Mutating a minibinder against the copper-sensing repressor CsoR

Target, bacterial CsoR: MTRTTDLGQETVDNILKRLRRIEGQVRGLQKMVAEGRPCDEVLTQMTATKKAMEAAATLILHEFLNVCAAEVSEGKVNPKKPEEIATMLKKFI

Starting minibinder, 85 residues: MSEEKEEEEELALLVLKELIKYAFEIMASGDLSYKEVVDEMVDFLKILIAAKSSGVPLSREDWLELLRRFERRVEERRRRRRARQ

The two are predicted to dock like this:
Amino acid sequence: MTRTTDLGQETVDNILKRLRRIEGQVRGLQKMVAEGRPCDEVLTQMTATKKAMEAAATLILHEFLNVCAAEVSEGKVNPKKPEEIATMLKKFI
Amino acid sequence: MSEEKEEEEELALLVLKELIKYAFEIMASGDLSYKEVVDEMVDFLKILIAAKSSGVPLSREDWLELLRRFERRVEERRRRRRARQ
């Protein structure tokens, strides 16, 4: 099973940076709710946070697919690999 | 409601499996670079993520059209490459 540490240190660092930004966004949402901000304002920020999470997931998926492509070029792909990848992607979507 | 969700999940798995199988076949054929195939797979995933994020359920026809769109884009790249040879 491909691990995040298999994606390369720069990719790992980028993923972590995005996740730390998302953490800050969630903390901001908590504050807005606690302060009684209008619901439409909270939902707008929640949508921004959701988009940031989707972008982080896309980065992980992109680099995961690059690792899979390298395995194909090295002749290391087993017959079950397409089903394994499809199962993982289905869980995400 | 539960049955429709299970049916969509089964169809999603089928479509994703077919897409990945086709992509690996193209990579193995050498007709396109691995980068070109991965770029198309990522473009497909971005469309799918956006559609699912909207909260609108995808119909059977929506799933099949997404797969056909992916296959058409890959075949267009293959045809252009062959035309330059």

The site was a largely helical surface of CsoR. The binder's first helix lay against target residues including Val72, Pro82, Ile85, Ala86 and Lys90, while its second met His62, Leu65, Ala69, Leu89, Phe92 and Ile93, among others. All structures and binding outcomes here were predicted by computation, not measured. Each variant was made by mutating the baseline, the best binder up to that point, and was compared with it.

Variant 1. Serine 53, which grazed target Lys50, was changed to arginine. The variant was predicted to bind less strongly than the baseline. No reliable complex emerged, so contacts could not explain the result, though repulsion from nearby target lysines was a possibility.

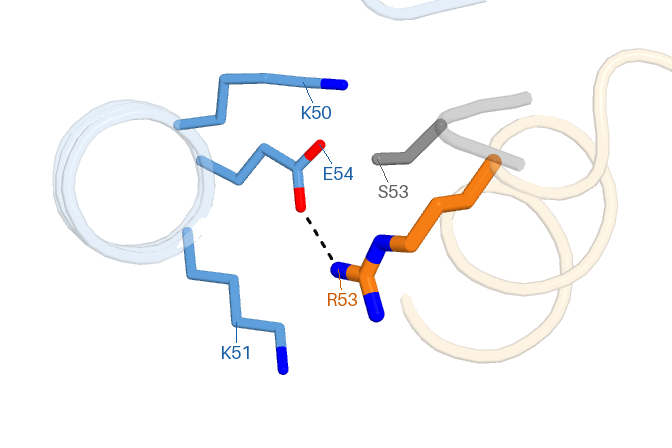
Serine 53 to arginine, with the old side chain gray, the new one orange, and target Lys50, Lys51 and Glu54 blue. Here and below, any dashes link polar atoms that lie close in one sampled model; the discussion ignores those that don't recur across predictions.

Variant 2. Leucine 13 was changed to histidine and serine 53 to glutamate. The leucine had rested on target Ala86 and Lys90, and the serine near Lys50. In the computational screen, the pair was predicted to weaken binding. The binder's placement was uncertain, and neither mutation could be singled out.

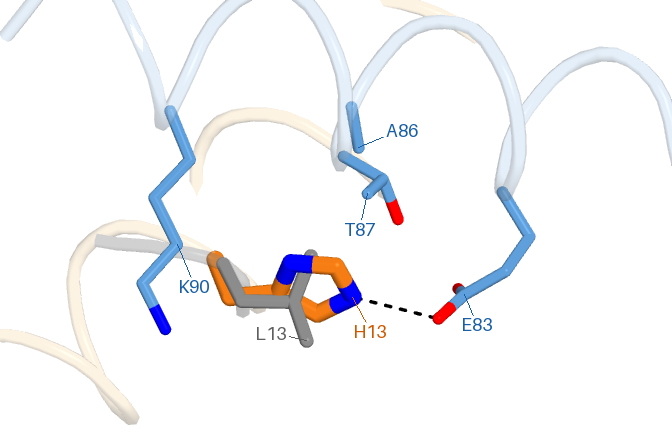
Leucine 13 to histidine, beside target Ala86, Thr87 and Lys90.

Variant 3. Leucine 13, against target Ala86 and Lys90, became alanine, and leucine 45, against target Leu89, became glutamine. The variant showed poorer predicted binding. It gave no dependable model of the complex, but removing two leucines plausibly cost hydrophobic packing.

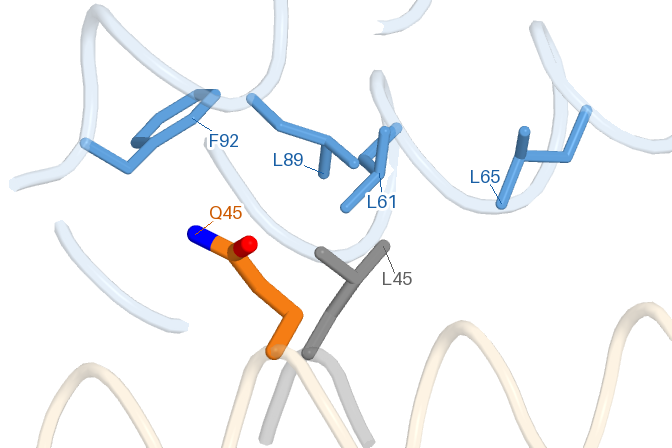
Leucine 45 to glutamine, among target Leu61, Leu65, Leu89 and Phe92.

Variant 4. Leucine 45, which touched target Leu89, was changed to valine. Under this mutation, computed binding was better, and the variant became the baseline. Val45 met target Leu61, Leu89 and Phe92, while binder Asp39 gained a hydrogen bond to target His62 and binder Ile49 reached target Ile93. A compact, still hydrophobic side chain may have let the second helix settle closer.

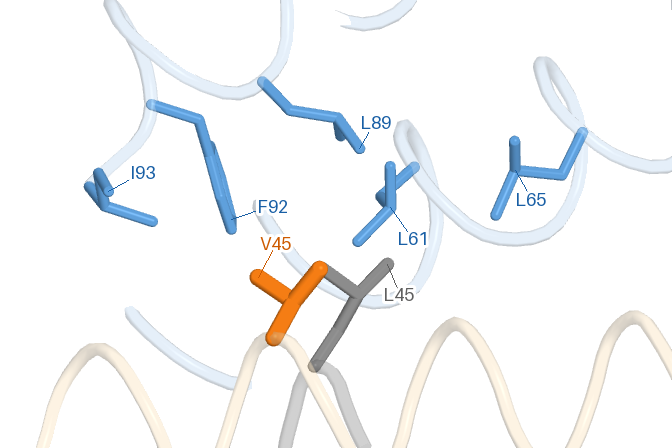
Leucine 45 to valine, among target Leu61, Leu89 and Phe92.

Variant 5. Isoleucine 20 was changed to valine and isoleucine 49 to lysine. The former had contacted target Pro82, Ile85 and Ala86, the latter Phe92 and Ile93. The variant was expected to bind more strongly, and both mutations were carried forward. Val20 kept target Pro82 and Ile85, while Lys49 lay against target Glu54 and Ile93 and hydrogen-bonded to the Phe92 backbone. Binder Glu9 also gained a salt bridge to target Lys90. The added polar contacts may have helped, but the two mutations were not separated.

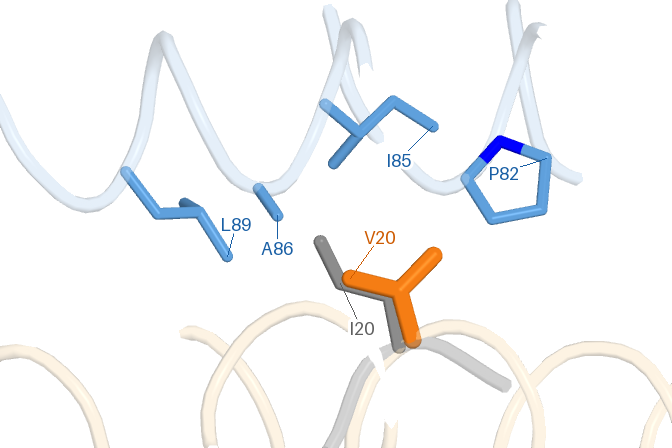
Isoleucine 20 to valine, beside target Pro82, Ile85 and Ala86.

Variant 6. Lysine 17, against target Glu83, became leucine, and lysine 49, against target Glu54, Phe92 and Ile93, returned to isoleucine. The variant was predicted to bind far less strongly than the baseline. Leu17 touched target Pro82, Glu83 and Ala86, but Ile49 kept only Phe92, without the hydrogen bond. Removing positive charge beside either target glutamate could have contributed.

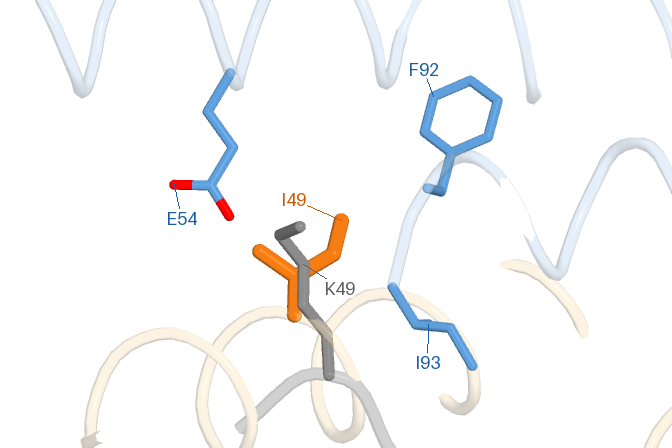
Lysine 49 to isoleucine, beside target Glu54, Phe92 and Ile93.

Variant 7. Leucine 13, on target Ala86 and Lys90, was changed to threonine, and valine 20, on target Pro82 and Ile85, to alanine. The pair was predicted to weaken binding. Thr13 traded the leucine's packing for a hydrogen bond to target Lys90, and Ala20 kept the same partners. The two smaller side chains probably buried less nonpolar surface.

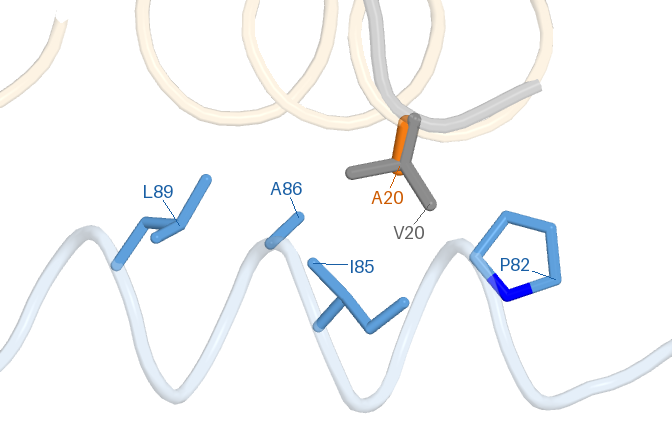
Valine 20 to alanine, beside target Pro82 and Ile85.

Variant 8. Leucine 16, on target Ala86, Leu89 and Lys90, became phenylalanine, and valine 20, on target Pro82 and Ile85, became methionine. The variant showed much poorer modelled binding. Both positions kept their partners and Phe16 added target Ile93, but binder Lys49 lost target Glu54 and its hydrogen bond to Phe92. Extra bulk at either position may have shifted the binder.

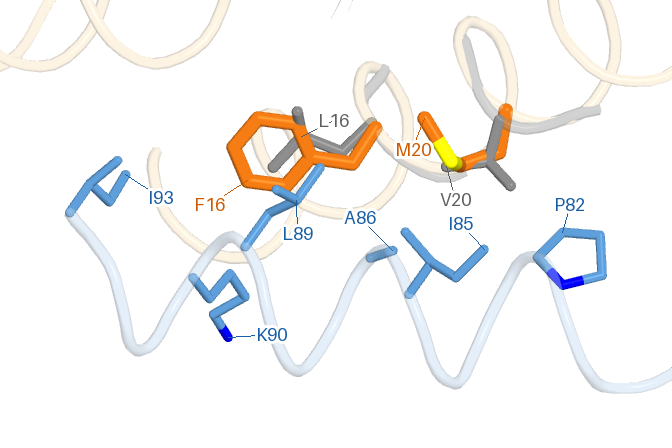
Leucine 16 to phenylalanine and valine 20 to methionine, with target Pro82, Ile85, Leu89 and Ile93.

Variant 9. Tyrosine 34 and valine 38 were both changed to leucine. The tyrosine had covered target Ala69 and Ala70, and the valine Leu65 and Asn66. Under these mutations, predicted binding was far worse. The binder could not be placed with confidence, leaving no contacts to explain the loss.

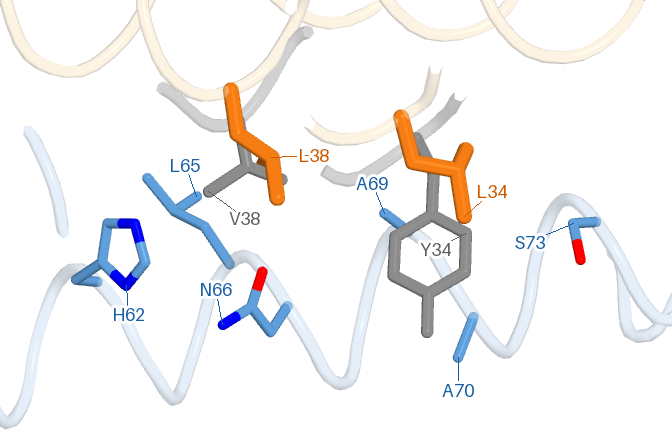
Tyrosine 34 and valine 38 to leucine, with target Leu65, Asn66, Ala69 and Ala70.

Variant 10. Valine 38, against target Leu65 and Asn66, was changed to methionine. The variant was expected to bind much less strongly. Met38 contacted target Leu65 and Ala69, and binder Tyr34 lost target Ala70. Together with variant 9, this suggested little room for a side chain longer than valine.

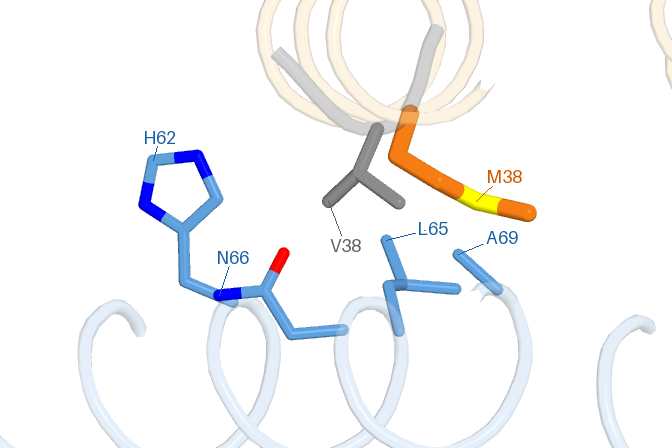
Valine 38 to methionine, beside target Leu65, Asn66 and Ala69.

Variant 11. Valine 45, against target Leu89 and Phe92, became isoleucine. The variant was predicted to bind about as strongly as the baseline and was not kept. Ile45 added target Ile93, while binder Lys49 lost target Glu54. Valine and isoleucine both branch next to the backbone, a shape that may suit this patch better than leucine's.

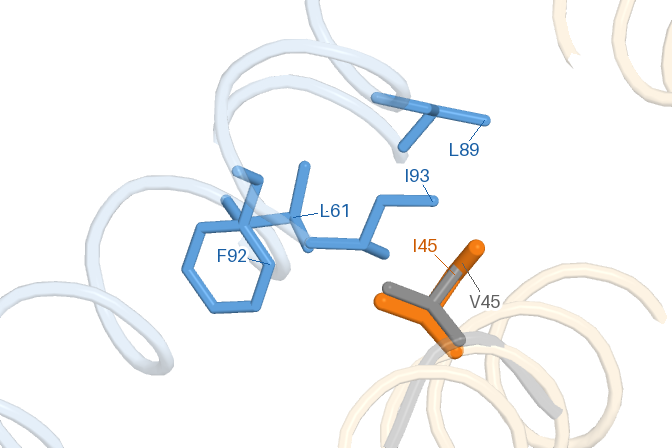
Valine 45 to isoleucine, among target Leu89, Phe92 and Ile93.

Variant 12. Leucine 16, on target Ala86, Leu89 and Lys90, was changed to valine, and lysine 52, which brushed target Ile93, to asparagine. In the screen, the pair was predicted to weaken binding greatly. Asn52 hydrogen-bonded to the target's Ile93 backbone, but Val16 no longer reached target Lys90, and binder Glu9 lost its salt bridge. Leucine may be the best-fitting size at position 16, though neither replacement was tested alone.

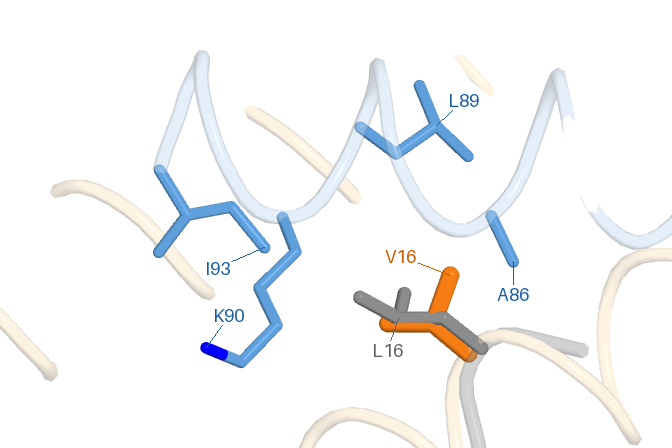
Leucine 16 to valine, beside target Ala86, Leu89 and Lys90.

Variant 13. Methionine 27, on target Ala69 and Val72, became isoleucine, and serine 53, now without a consistent target contact, became glutamate. Under these mutations, computed binding was better, and both entered the baseline. Ile27 kept its partners and added target Ser73, whereas Glu53 sat near the like charge of target Glu54. Improved packing may have outweighed that repulsion, but neither mutation was isolated.

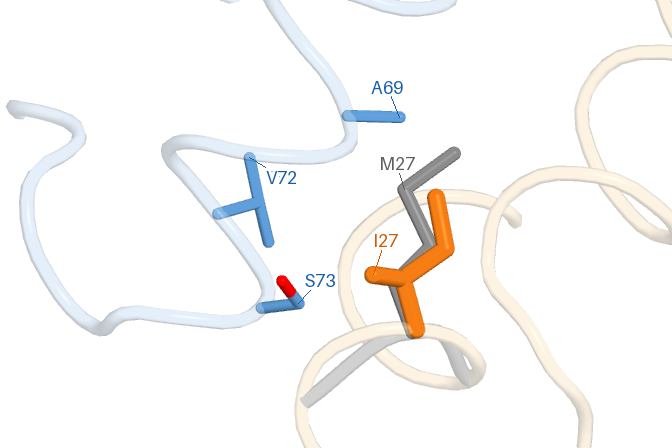
Methionine 27 to isoleucine, beside target Ala69, Val72 and Ser73.

Variant 14. Phenylalanine 24, which spanned target Val72, Lys81, Pro82 and Ile85, was changed to aspartate, and phenylalanine 44, with no lasting target contact, to tyrosine. The variant was expected to bind about as strongly, and the baseline stood. Asp24 retained only target Val72, and Tyr44 still had no steady partner. Binder Leu16 and Val45 both reached target Ile93, perhaps offsetting the lost ring.

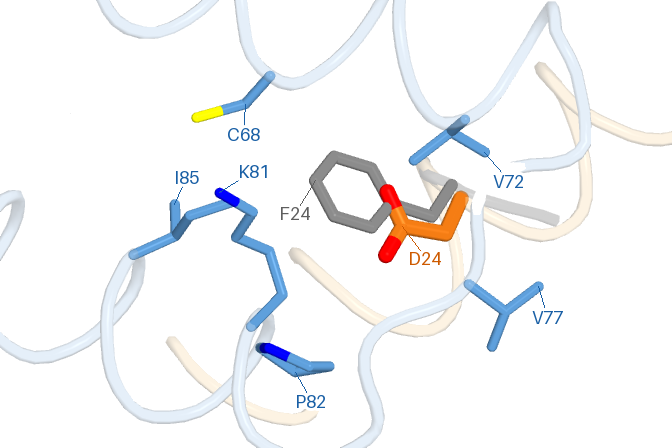
Phenylalanine 24 to aspartate, among target Val72, Lys81, Pro82 and Ile85.

Variant 15. Alanine 12, in glancing contact with target Lys90, became leucine, and phenylalanine 24, on the target patch around Val72 and Pro82, again became aspartate. The variant was predicted to bind much like the baseline and was set aside. Leu12 met target Lys90 and Ile93, and Asp24 again touched only Val72. Either the ring contributed little or new packing around target Ile93 compensated.

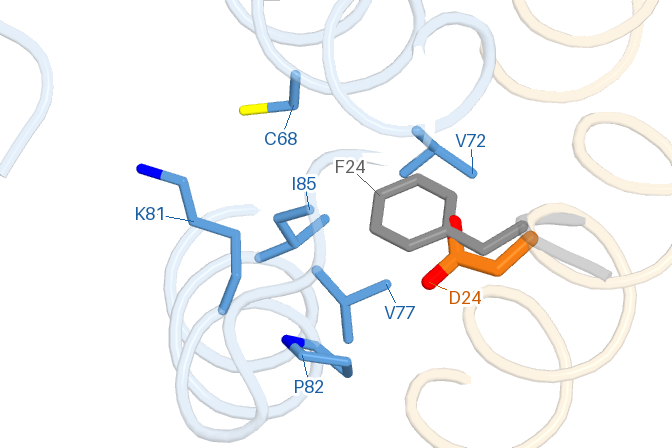
Phenylalanine 24 to aspartate, with target Cys68, Val72, Pro82 and Ile85.

Variant 16. Leucine 13, on target Ala86 and Lys90, was changed to isoleucine, and lysine 49, on target Glu54, Phe92 and Ile93, to methionine. The pair was predicted to leave binding essentially unchanged and was not adopted. Ile13 kept only target Lys90, and Met49 only Phe92. The hydrogen bond from position 49 and binder Glu9's salt bridge both disappeared, suggesting that neither was essential in this baseline.

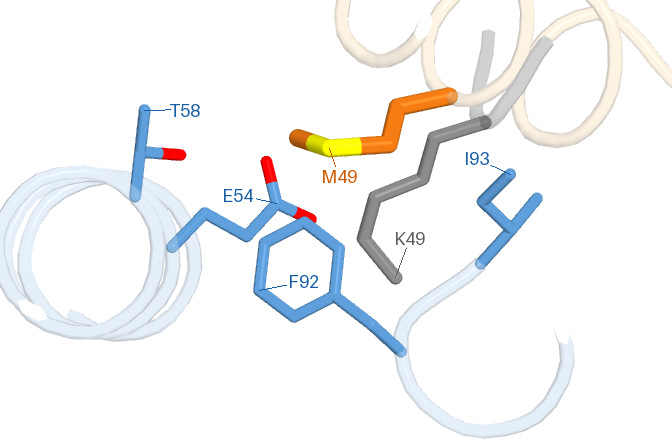
Lysine 49 to methionine, beside target Glu54, Phe92 and Ile93.

Variant 17. Leucine 13, against target Ala86 and Lys90, became tyrosine. The variant showed about the same predicted binding, so leucine stayed. Tyr13 kept both partners and added target Thr87. The position seemed open enough to take a ring without benefiting from it.

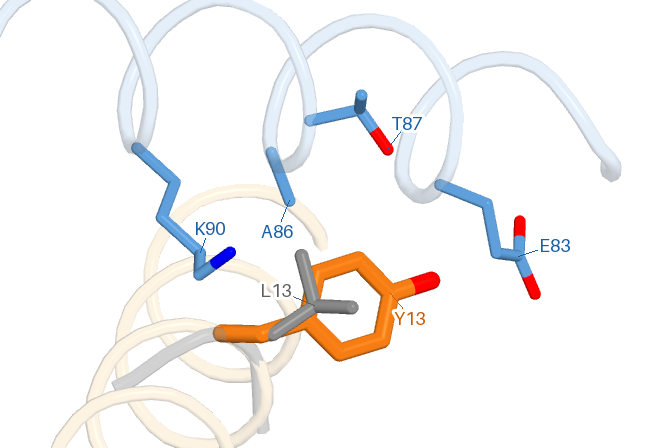
Leucine 13 to tyrosine, beside target Ala86, Thr87 and Lys90.

Variant 18. Lysine 21, which touched target Pro82, was changed to tryptophan. Under this mutation, modelled binding was largely unaffected, and the baseline was retained. Trp21 still met only target Pro82. Binder Val20 gained target Ala86 while binder Phe24 lost target Lys81, changes that may have cancelled out.

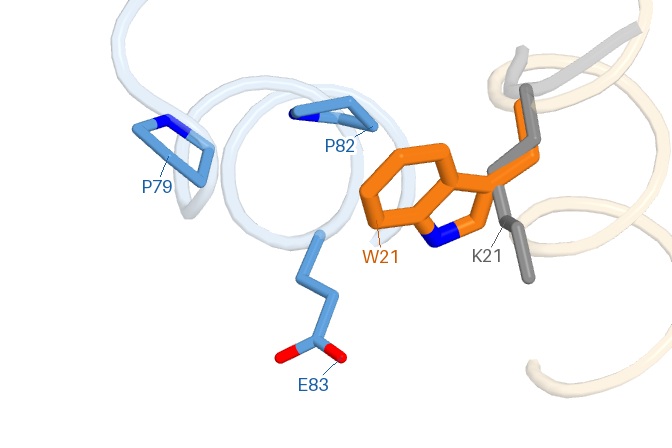
Lysine 21 to tryptophan, beside target Pro79, Pro82 and Glu83.

Variant 19. Leucine 13, on target Ala86 and Lys90, became glutamate. The variant was expected to bind about as strongly and was not carried forward. Glu13 formed a hydrogen bond to target Thr87 and a salt bridge to Lys90, which plausibly made up for lost hydrophobic contact.

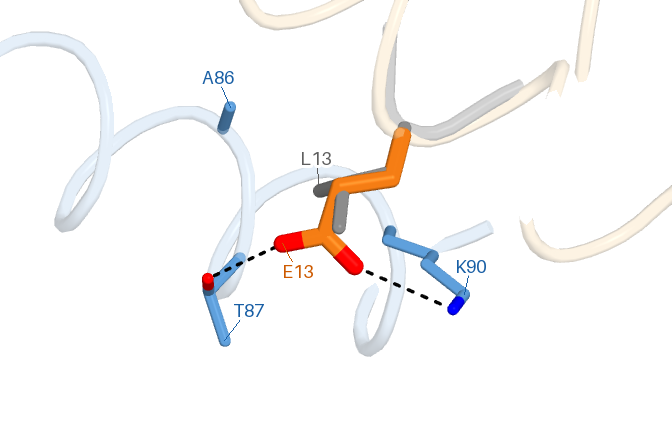
Leucine 13 to glutamate, beside target Ala86, Thr87 and Lys90.

The best design was variant 13, predicted to bind far better than the start. It carried isoleucine 20 to valine, methionine 27 to isoleucine, leucine 45 to valine, isoleucine 49 to lysine and serine 53 to glutamate.

Final sequence: MSEEKEEEEELALLVLKELVKYAFEIIASGDLSYKEVVDEMVDFVKILKAAKESGVPLSREDWLELLRRFERRVEERRRRRRARQ

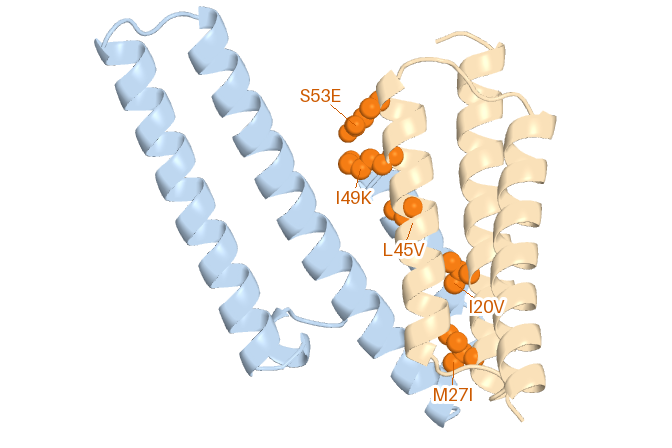
The final complex, with the target pale blue, the binder pale orange and the side chains that differ from the start as orange spheres.

Overall, the predictions favored closely fitted hydrophobic side chains on both binder helices. The clearest evidence came from single mutations: valine or isoleucine suited binder position 45, against target Leu89 and Phe92, and valine was much better than methionine at 38, against target Leu65. Paired mutations gave less direct support to leucine at 16, against target Ala86, Leu89 and Lys90; valine at 20, against target Pro82 and Ile85; and isoleucine at 27 and tyrosine at 34, around target Ala69. Lysine fitted position 49, between target Glu54 and Phe92, although a variant with methionine there did about as well.

Binder position 13 accepted aliphatic, aromatic or acidic side chains, and positions 21 and 24 also tolerated substantial changes. The predictions argued against lengthening position 38 or placing arginine at 53 and, less certainly, against resizing 16, moving to alanine or methionine at 20, or putting a polar side chain at 45.